# Fitting a helical minibinder to a bacterial acyltransferase

The target is a bacterial acyltransferase, and the site considered here is built mostly from loops. Aromatic rings, prolines and a methionine lie among charged side chains and exposed backbone groups. A binder has to cover the nonpolar surfaces while compensating any polar groups that it cuts off from water, all from a scaffold of just 75 residues.

Target sequence: MNLARTLTELPPSLRWRWYELLSRLIYRRAFKNYGAGSVIVAPLRLRGTERIVIGSRLAAYEGCWIEAEPGAHLTIGDRVYLGHRVHLHAVGNITVGNGVMMTDNVMVSSGSHEMDEAKSAVPGAPIVIGDDVFIGQNAMVLAGVTIGPGATVGAGAVVTRDVPAGATVAGVPARIVATAR

Starting binder sequence: MSAELYRIKNQAHELSDEEIEEYIDDLRRLAKESSSKDDTLKKFSKHIKKKSSYFYDDHGIYHFFELAWRYVQSQ

Computed backbone of the complex, before any changes:
Amino acid sequence: MNLARTLTELPPSLRWRWYELLSRLIYRRAFKNYGAGSVIVAPLRLRGTERIVIGSRLAAYEGCWIEAEPGAHLTIGDRVYLGHRVHLHAVGNITVGNGVMMTDNVMVSSGSHEMDEAKSAVPGAPIVIGDDVFIGQNAMVLAGVTIGPGATVGAGAVVTRDVPAGATVAGVPARIVATAR
Amino acid sequence: MSAELYRIKNQAHELSDEEIEEYIDDLRRLAKESSSKDDTLKKFSKHIKKKSSYFYDDHGIYHFFELAWRYVQSQ
């Protein structure tokens, strides 16, 4: 047995148990709502928590950055999965439905600005992510976008326009590559 | 590749295709031995905790299970 390798490769189970305790003792009282069974583990930063509603059984992995600016609300439903270093930045309202999964490094910002000469993204325009949406790693969702329930956003996609329910989108800018079955 | 399978591979990107297929097969077997989705989840969670170092928390196991369950049901 290689003790150094064993110790080096240990999973962060104790860190998770610690943040489960912090969630019950601290986060639950800081957020506007913080449902049972939710955990936010070693976040980069939590800001504007009085404007953030969290449902039950959220799991936010290490490095998440979750924030709501004055005048905006961030609502996260039940059984949501946020992978490592997910950034949710509500400059306008952001609504995340039940059962939504965002994998590592996803960014959702309702205040993003595009360098499009034809038009700029509208700061503060709301984002709505429907139930059971899956957002692949490193994807970005820009202001004003509605993603219909059950849609899949491919890894690395930049979503600049609404996504129909059940559709799969990919690319930069994201385009529909499959529709509901 | 179906959206269901894509989601599994994207969430569990550190697992090989062989490991993912093995865990999905384990789920199929446990589902046949189980009385409900919830009973299947309990058995799958216990099984995976013994088998895999990738899953170190109940939330990760739950979300993998949900994706895999949807995939299996879609077939």

Every structure and effect on binding described here is computed rather than measured, and is best read as a plausible estimate. Each variant is made from, and compared with, the reference: the best design so far, initially the starting binder.

## 1. Asp57→Leu + His63→Phe

The variant Asp57→Leu + His63→Phe is a far poorer predicted binder than the reference. In the reference, the binder's loop residue Asp57 lies against target Trp16 and Tyr61 and hydrogen-bonds to the latter, while His63, on helix 4, rests on target Tyr81 and Met101.

The variant cannot be placed reliably on the target, so its contacts are unknown. Leucine's side chain cannot form the hydrogen bond, which may matter, but the paired change prevents assigning blame. Neither substitution is kept.

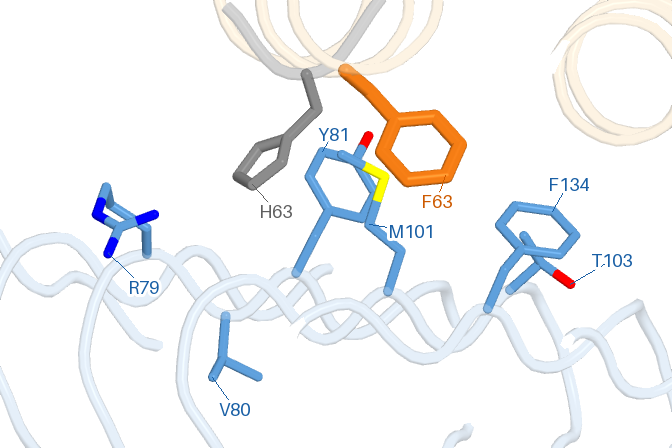
His63→Phe near target Tyr81, Met101 and Phe134, with the old side chain in gray, the new one in orange and target residues in blue. Each close-up shows one of several predicted models, with close polar atoms joined by dashes; the text follows the consensus of the predictions, so the two can differ.

## 2. Asp57→Pro

With Asp57→Pro alone, the design is expected to be a much weaker binder. Again, no trustworthy arrangement of the complex emerges. Proline cannot reproduce the aspartate's hydrogen bond to target Tyr61, and its ring restricts the backbone. Either effect could unsettle the binder loop that meets target Trp16. The reference is unchanged.

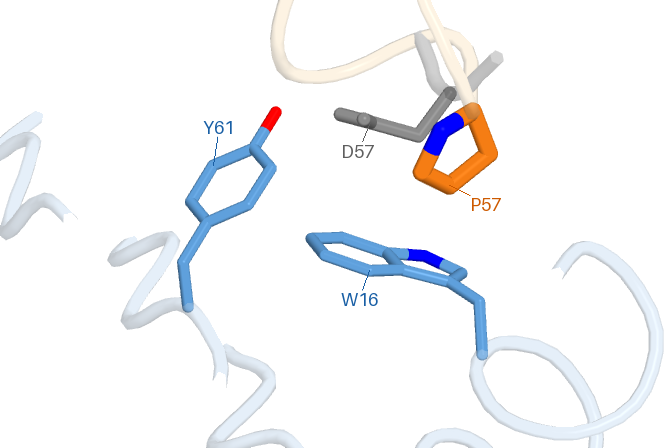
Asp57→Pro beside target Trp16 and Tyr61.

## 3. Glu4→Met

Glu4→Met, on binder helix 1, leaves predicted binding about the same. The glutamate forms a salt bridge with target Arg181, whereas methionine finds no lasting partner. Elsewhere, binder His59 loses its hydrogen bond to the backbone of target Gly37, and binder Leu67 loses contact with target Phe134.

The salt bridge apparently contributes little, as is common when water can solvate both charges. Glu4 stays.

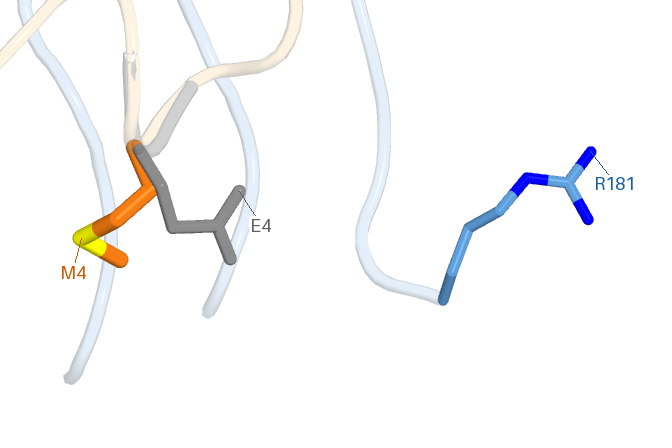
Glu4→Met with target Arg181.

## 4. Arg7→Val + Tyr56→Ala

Combining Arg7→Val + Tyr56→Ala gives a much poorer predicted binder. In the reference, Arg7 reaches from helix 1 to hydrogen-bond with the backbone of target Asp132, Gly150 and Ala151 and with Thr152, while lying against Phe134. Binder Tyr56, in a loop, covers target Pro11, Pro12 and Trp16.

The variant's placement is too uncertain for its contacts to be read. Shortening both side chains plausibly weakens separate parts of the interface at once, though this pair cannot show the share of each. Both substitutions are dropped.

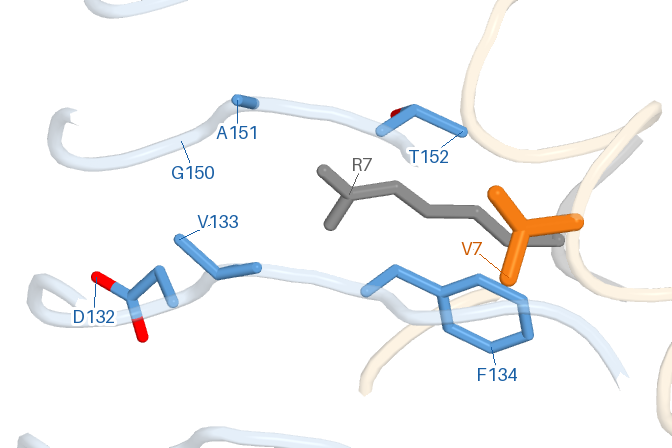
Arg7→Val, with the variant superimposed on the reference pose, near target Asp132, Phe134, Gly150, Ala151 and Thr152.

## 5. His63→Ala

The His63→Ala variant is expected to bind about as well as the reference. Alanine still touches target Tyr81 and Met101, as histidine does. Binder Glu66 gains contact with Met101 while binder Gln11 loses it. The binder also gives up the His59 hydrogen bond to target Gly37 and the Tyr62 contact with target Arg79.

Helix 4 seems to lie close enough here for a methyl group to serve, making the ring dispensable. With no clear gain, His63 is retained.

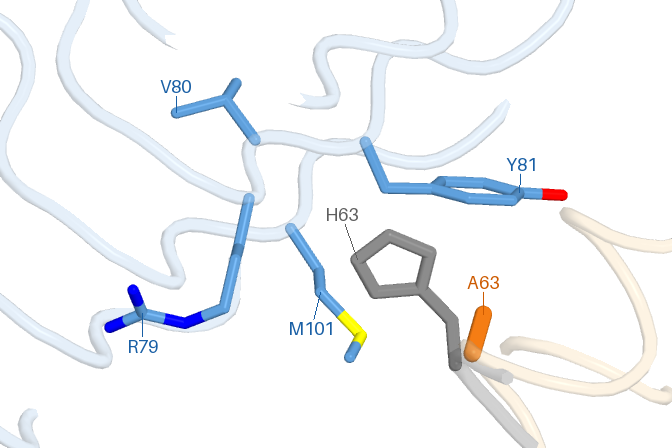
His63→Ala among target Arg79, Val80, Tyr81 and Met101.

## 6. Tyr62→His

Tyr62→His makes a poorer predicted binder and is not kept. From helix 4, the tyrosine lies against target Arg57 and Arg79, but histidine holds no consistent contact with the target. Binder His59 gains contact with target Trp16 and loses its bond to Gly37, and binder Gln11 parts from target Met101.

An electron-rich tyrosine ring is a good partner for arginine's flat, positively charged end. The smaller, more polar histidine probably offers less reach and a less suitable surface.

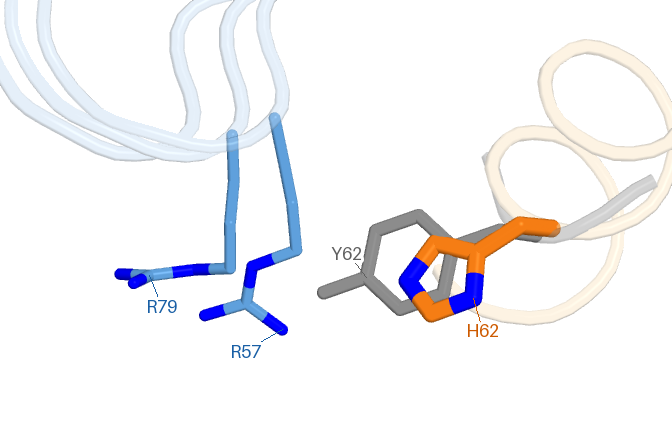
Tyr62→His beside target Arg57 and Arg79.

## 7. Tyr62→Ser

At the same position, Tyr62→Ser yields a design expected to be a weaker binder. Serine keeps neither of the contacts with target Arg57 and Arg79, and binder Gln11 again leaves target Met101.

A hydroxyl on a short side chain does not replace tyrosine. Together with the histidine result, this suggests that the large aromatic surface is what matters. Tyr62 remains.

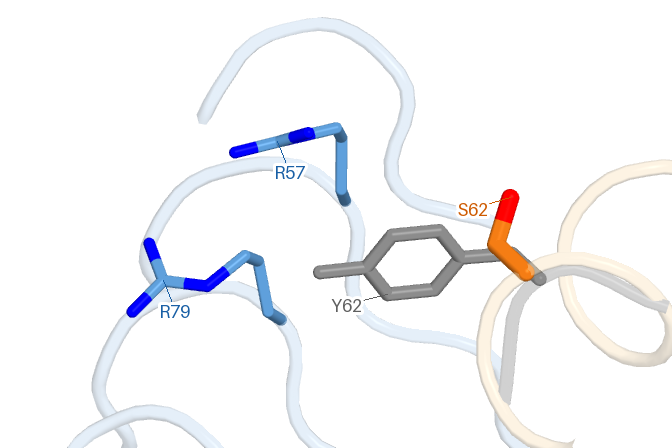
Tyr62→Ser beside target Arg57 and Arg79.

## 8. Tyr56→Ala

On its own, Tyr56→Ala produces a far poorer predicted binder. Where tyrosine covers target Pro11, Pro12 and Trp16, alanine only grazes Pro11, Pro12 and Ser13. Binder His59 picks up target Trp16, but the binder's Gln11, His59 and Tyr62 lose their links to target Met101, Gly37 and Arg79, respectively.

Proline and tryptophan rings pair well with aromatic side chains, and a methyl group probably leaves this patch largely uncovered. The substitution, which is discarded, is thus damaging even without the Arg7 change of variant 4.

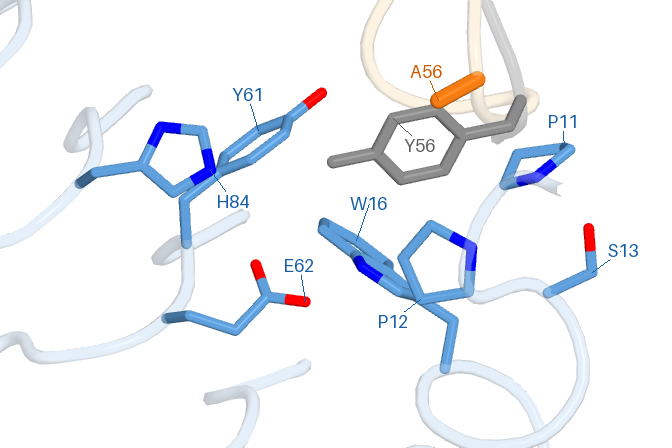
Tyr56→Ala with target residues including Pro11, Pro12, Ser13 and Trp16.

## 9. Asp57→Asn

The Asp57→Asn variant is expected to be a stronger binder and becomes the reference. Asparagine keeps the contact with target Trp16 and the hydrogen bond to target Tyr61, though it no longer lies against that tyrosine. Binder His59 gains contact with Trp16. Binder Gly60 loses its backbone hydrogen bond to Tyr61, and binder Gln11 its contact with target Met101.

These contacts alone do not explain the gain. One likely reason is that a neutral amide costs less to withdraw from water than a carboxylate, while still providing the hydrogen bond that leucine and proline cannot.

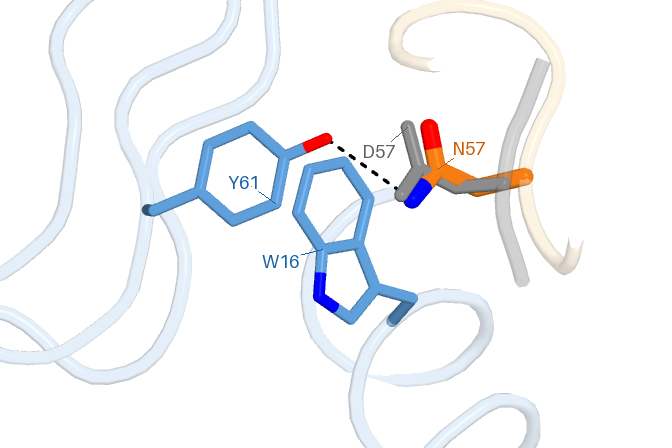
Asp57→Asn beside target Trp16 and Tyr61.

## 10. His59→Met

Introduced into the Asn57 reference, His59→Met gives a comparable predicted binder. The histidine, on helix 4, touches target Trp16, Val39, Arg57 and Ala59 and hydrogen-bonds to the backbone of Gly37. Methionine retains Trp16, Arg57 and Ala59 but loses Val39 and the hydrogen bond.

Easier burial of a nonpolar side chain may offset those losses. The substitution is not carried forward.

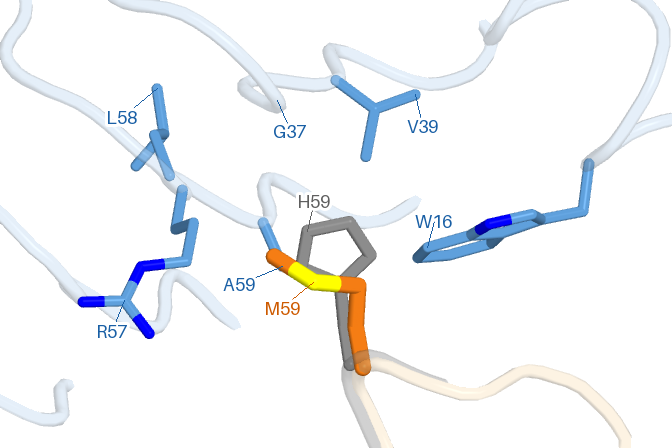
His59→Met among target Trp16, Gly37, Val39, Arg57 and Ala59.

## 11. Ala3→Val

Ala3→Val results in a better predicted binder. Near the start of helix 1, alanine only brushes target Thr152 and Thr168, whereas valine settles against Thr152.

The added methyl groups probably fill a small gap beside this threonine, which binder Tyr6 and Arg7 also engage. Although threonine is polar, its own methyl group offers a surface for nonpolar contact. Val3 joins Asn57 in the reference.

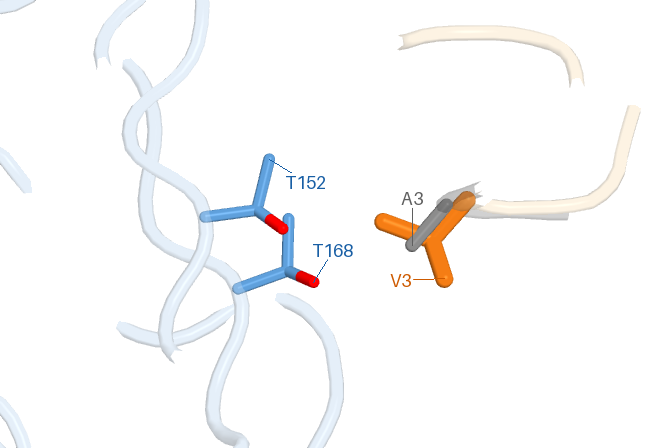
Ala3→Val near target Thr152 and Thr168.

## 12. Gln11→Tyr + His59→Tyr

With Gln11→Tyr + His59→Tyr, the design is expected to be a stronger binder. In the reference, Gln11 on helix 1 touches target Tyr81, Thr103 and Phe134, while Tyr11 meets Tyr81, Met101 and Phe134. On helix 4, Tyr59 preserves the histidine's contacts with target Trp16, Val39 and Ala59 and its bond to the Gly37 backbone, but not its contact with Arg57. Binder Ser53 also loses touch with target Pro11.

Tyr11 plausibly suits its aromatic and sulfur-containing neighbors, and Tyr59 combines a broad ring with hydrogen bonding. Either or both could account for the gain, and both enter the reference.

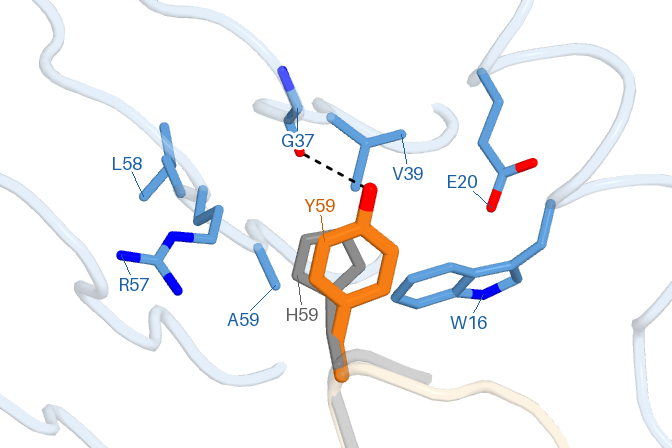
His59→Tyr with target residues including Trp16, Gly37, Val39, Arg57 and Ala59.

## 13. Arg7→Asn + Arg70→Phe

The pair Arg7→Asn + Arg70→Phe makes a much poorer predicted binder. In the reference, Arg7 bonds to the target backbone at Asp132, Gly150 and Ala151, and Arg70 on helix 4 rests against target Asp132 in a salt bridge.

No dependable bound arrangement is found for the variant. Asparagine is probably too short to replace Arg7, and phenylalanine cannot pair with a negative charge, but their effects cannot be separated. Both arginines stay.

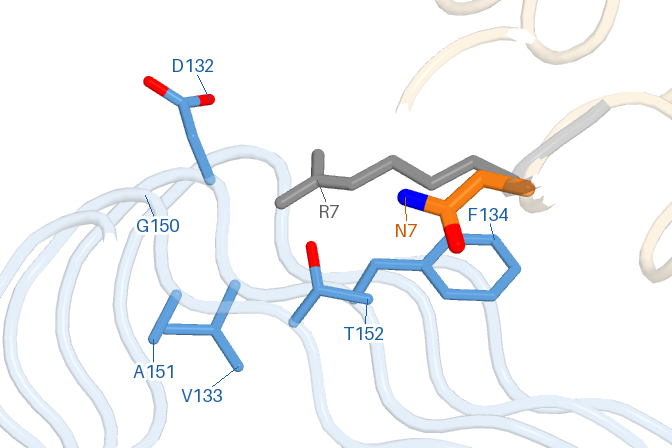
Arg7→Asn, with the variant superimposed on the reference pose, near target Asp132, Phe134, Gly150, Ala151 and Thr152.

## 14. Tyr56→Val

A design carrying Tyr56→Val is expected to be a weaker binder. Valine maintains contact with target Pro11 and Pro12 but, unlike tyrosine, does not reach Trp16.

The setback is milder than with alanine, although the references differ. Both results fit the idea that this loop position needs enough bulk to span the prolines and the tryptophan. Tyr56 is retained.

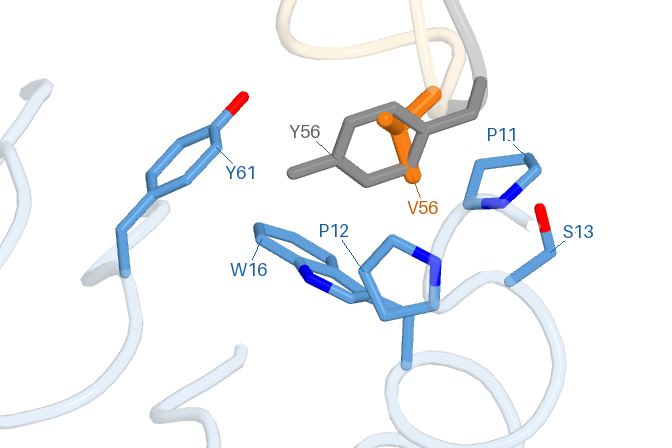
Tyr56→Val near target Pro11, Pro12, Ser13, Trp16 and Tyr61.

## 15. Arg7→Pro

Arg7→Pro gives a far poorer predicted binder and is not kept. Proline still touches target Phe134 but makes none of the arginine's hydrogen bonds. Its neighbors on the binder shift too: Val3 moves from target Thr152 to Thr168, Tyr6 gains target Phe134, and Asn10 and His13 lose their hydrogen bonds to target Gln137.

Proline lacks the backbone NH that supports a helix, so the result may reflect distortion of helix 1 as well as loss of the arginine.

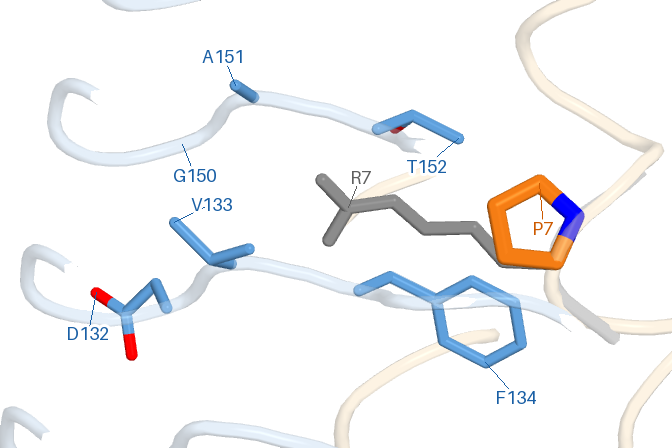
Arg7→Pro near target Asp132, Phe134, Gly150, Ala151 and Thr152.

## The resulting design and what the target favors

The best design is variant 12, which carries Ala3→Val + Gln11→Tyr + Asp57→Asn + His59→Tyr relative to the start. It is a far better predicted binder than the starting design, and its interface is modelled with confidence.

Final binder sequence: MSVELYRIKNYAHELSDEEIEEYIDDLRRLAKESSSKDDTLKKFSKHIKKKSSYFYNDYGIYHFFELAWRYVQSQ

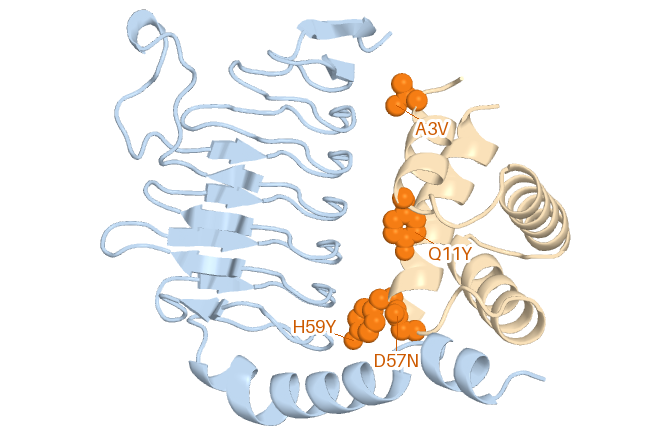
The whole final complex, with the target in pale blue, the binder in pale orange and side chains that differ from the start as orange spheres.

On binder helix 1, the predictions favor arginine at position 7, reaching the target backbone at Asp132, Gly150 and Ala151, and valine over alanine at position 3, against target Thr152. In the binder loop, they favor a large aromatic side chain at 56, across target Pro11, Pro12 and Trp16, and a neutral hydrogen-bonding one at 57, facing target Tyr61. On helix 4, tyrosine is preferred at 62, beside target Arg79. Tyrosines at binder positions 11 and 59 are favored as a pair.

Binder Tyr6, Asn10, His13, Leu67 and Arg70 complete the modelled interface, but none is varied alone. Positions 4 and 63 appear more forgiving, accepting methionine and alanine, respectively. The predictions argue against proline at 7 or 57, against smaller side chains at 56 or 62, and against changes that remove the hydrogen bonds made by positions 7 and 57.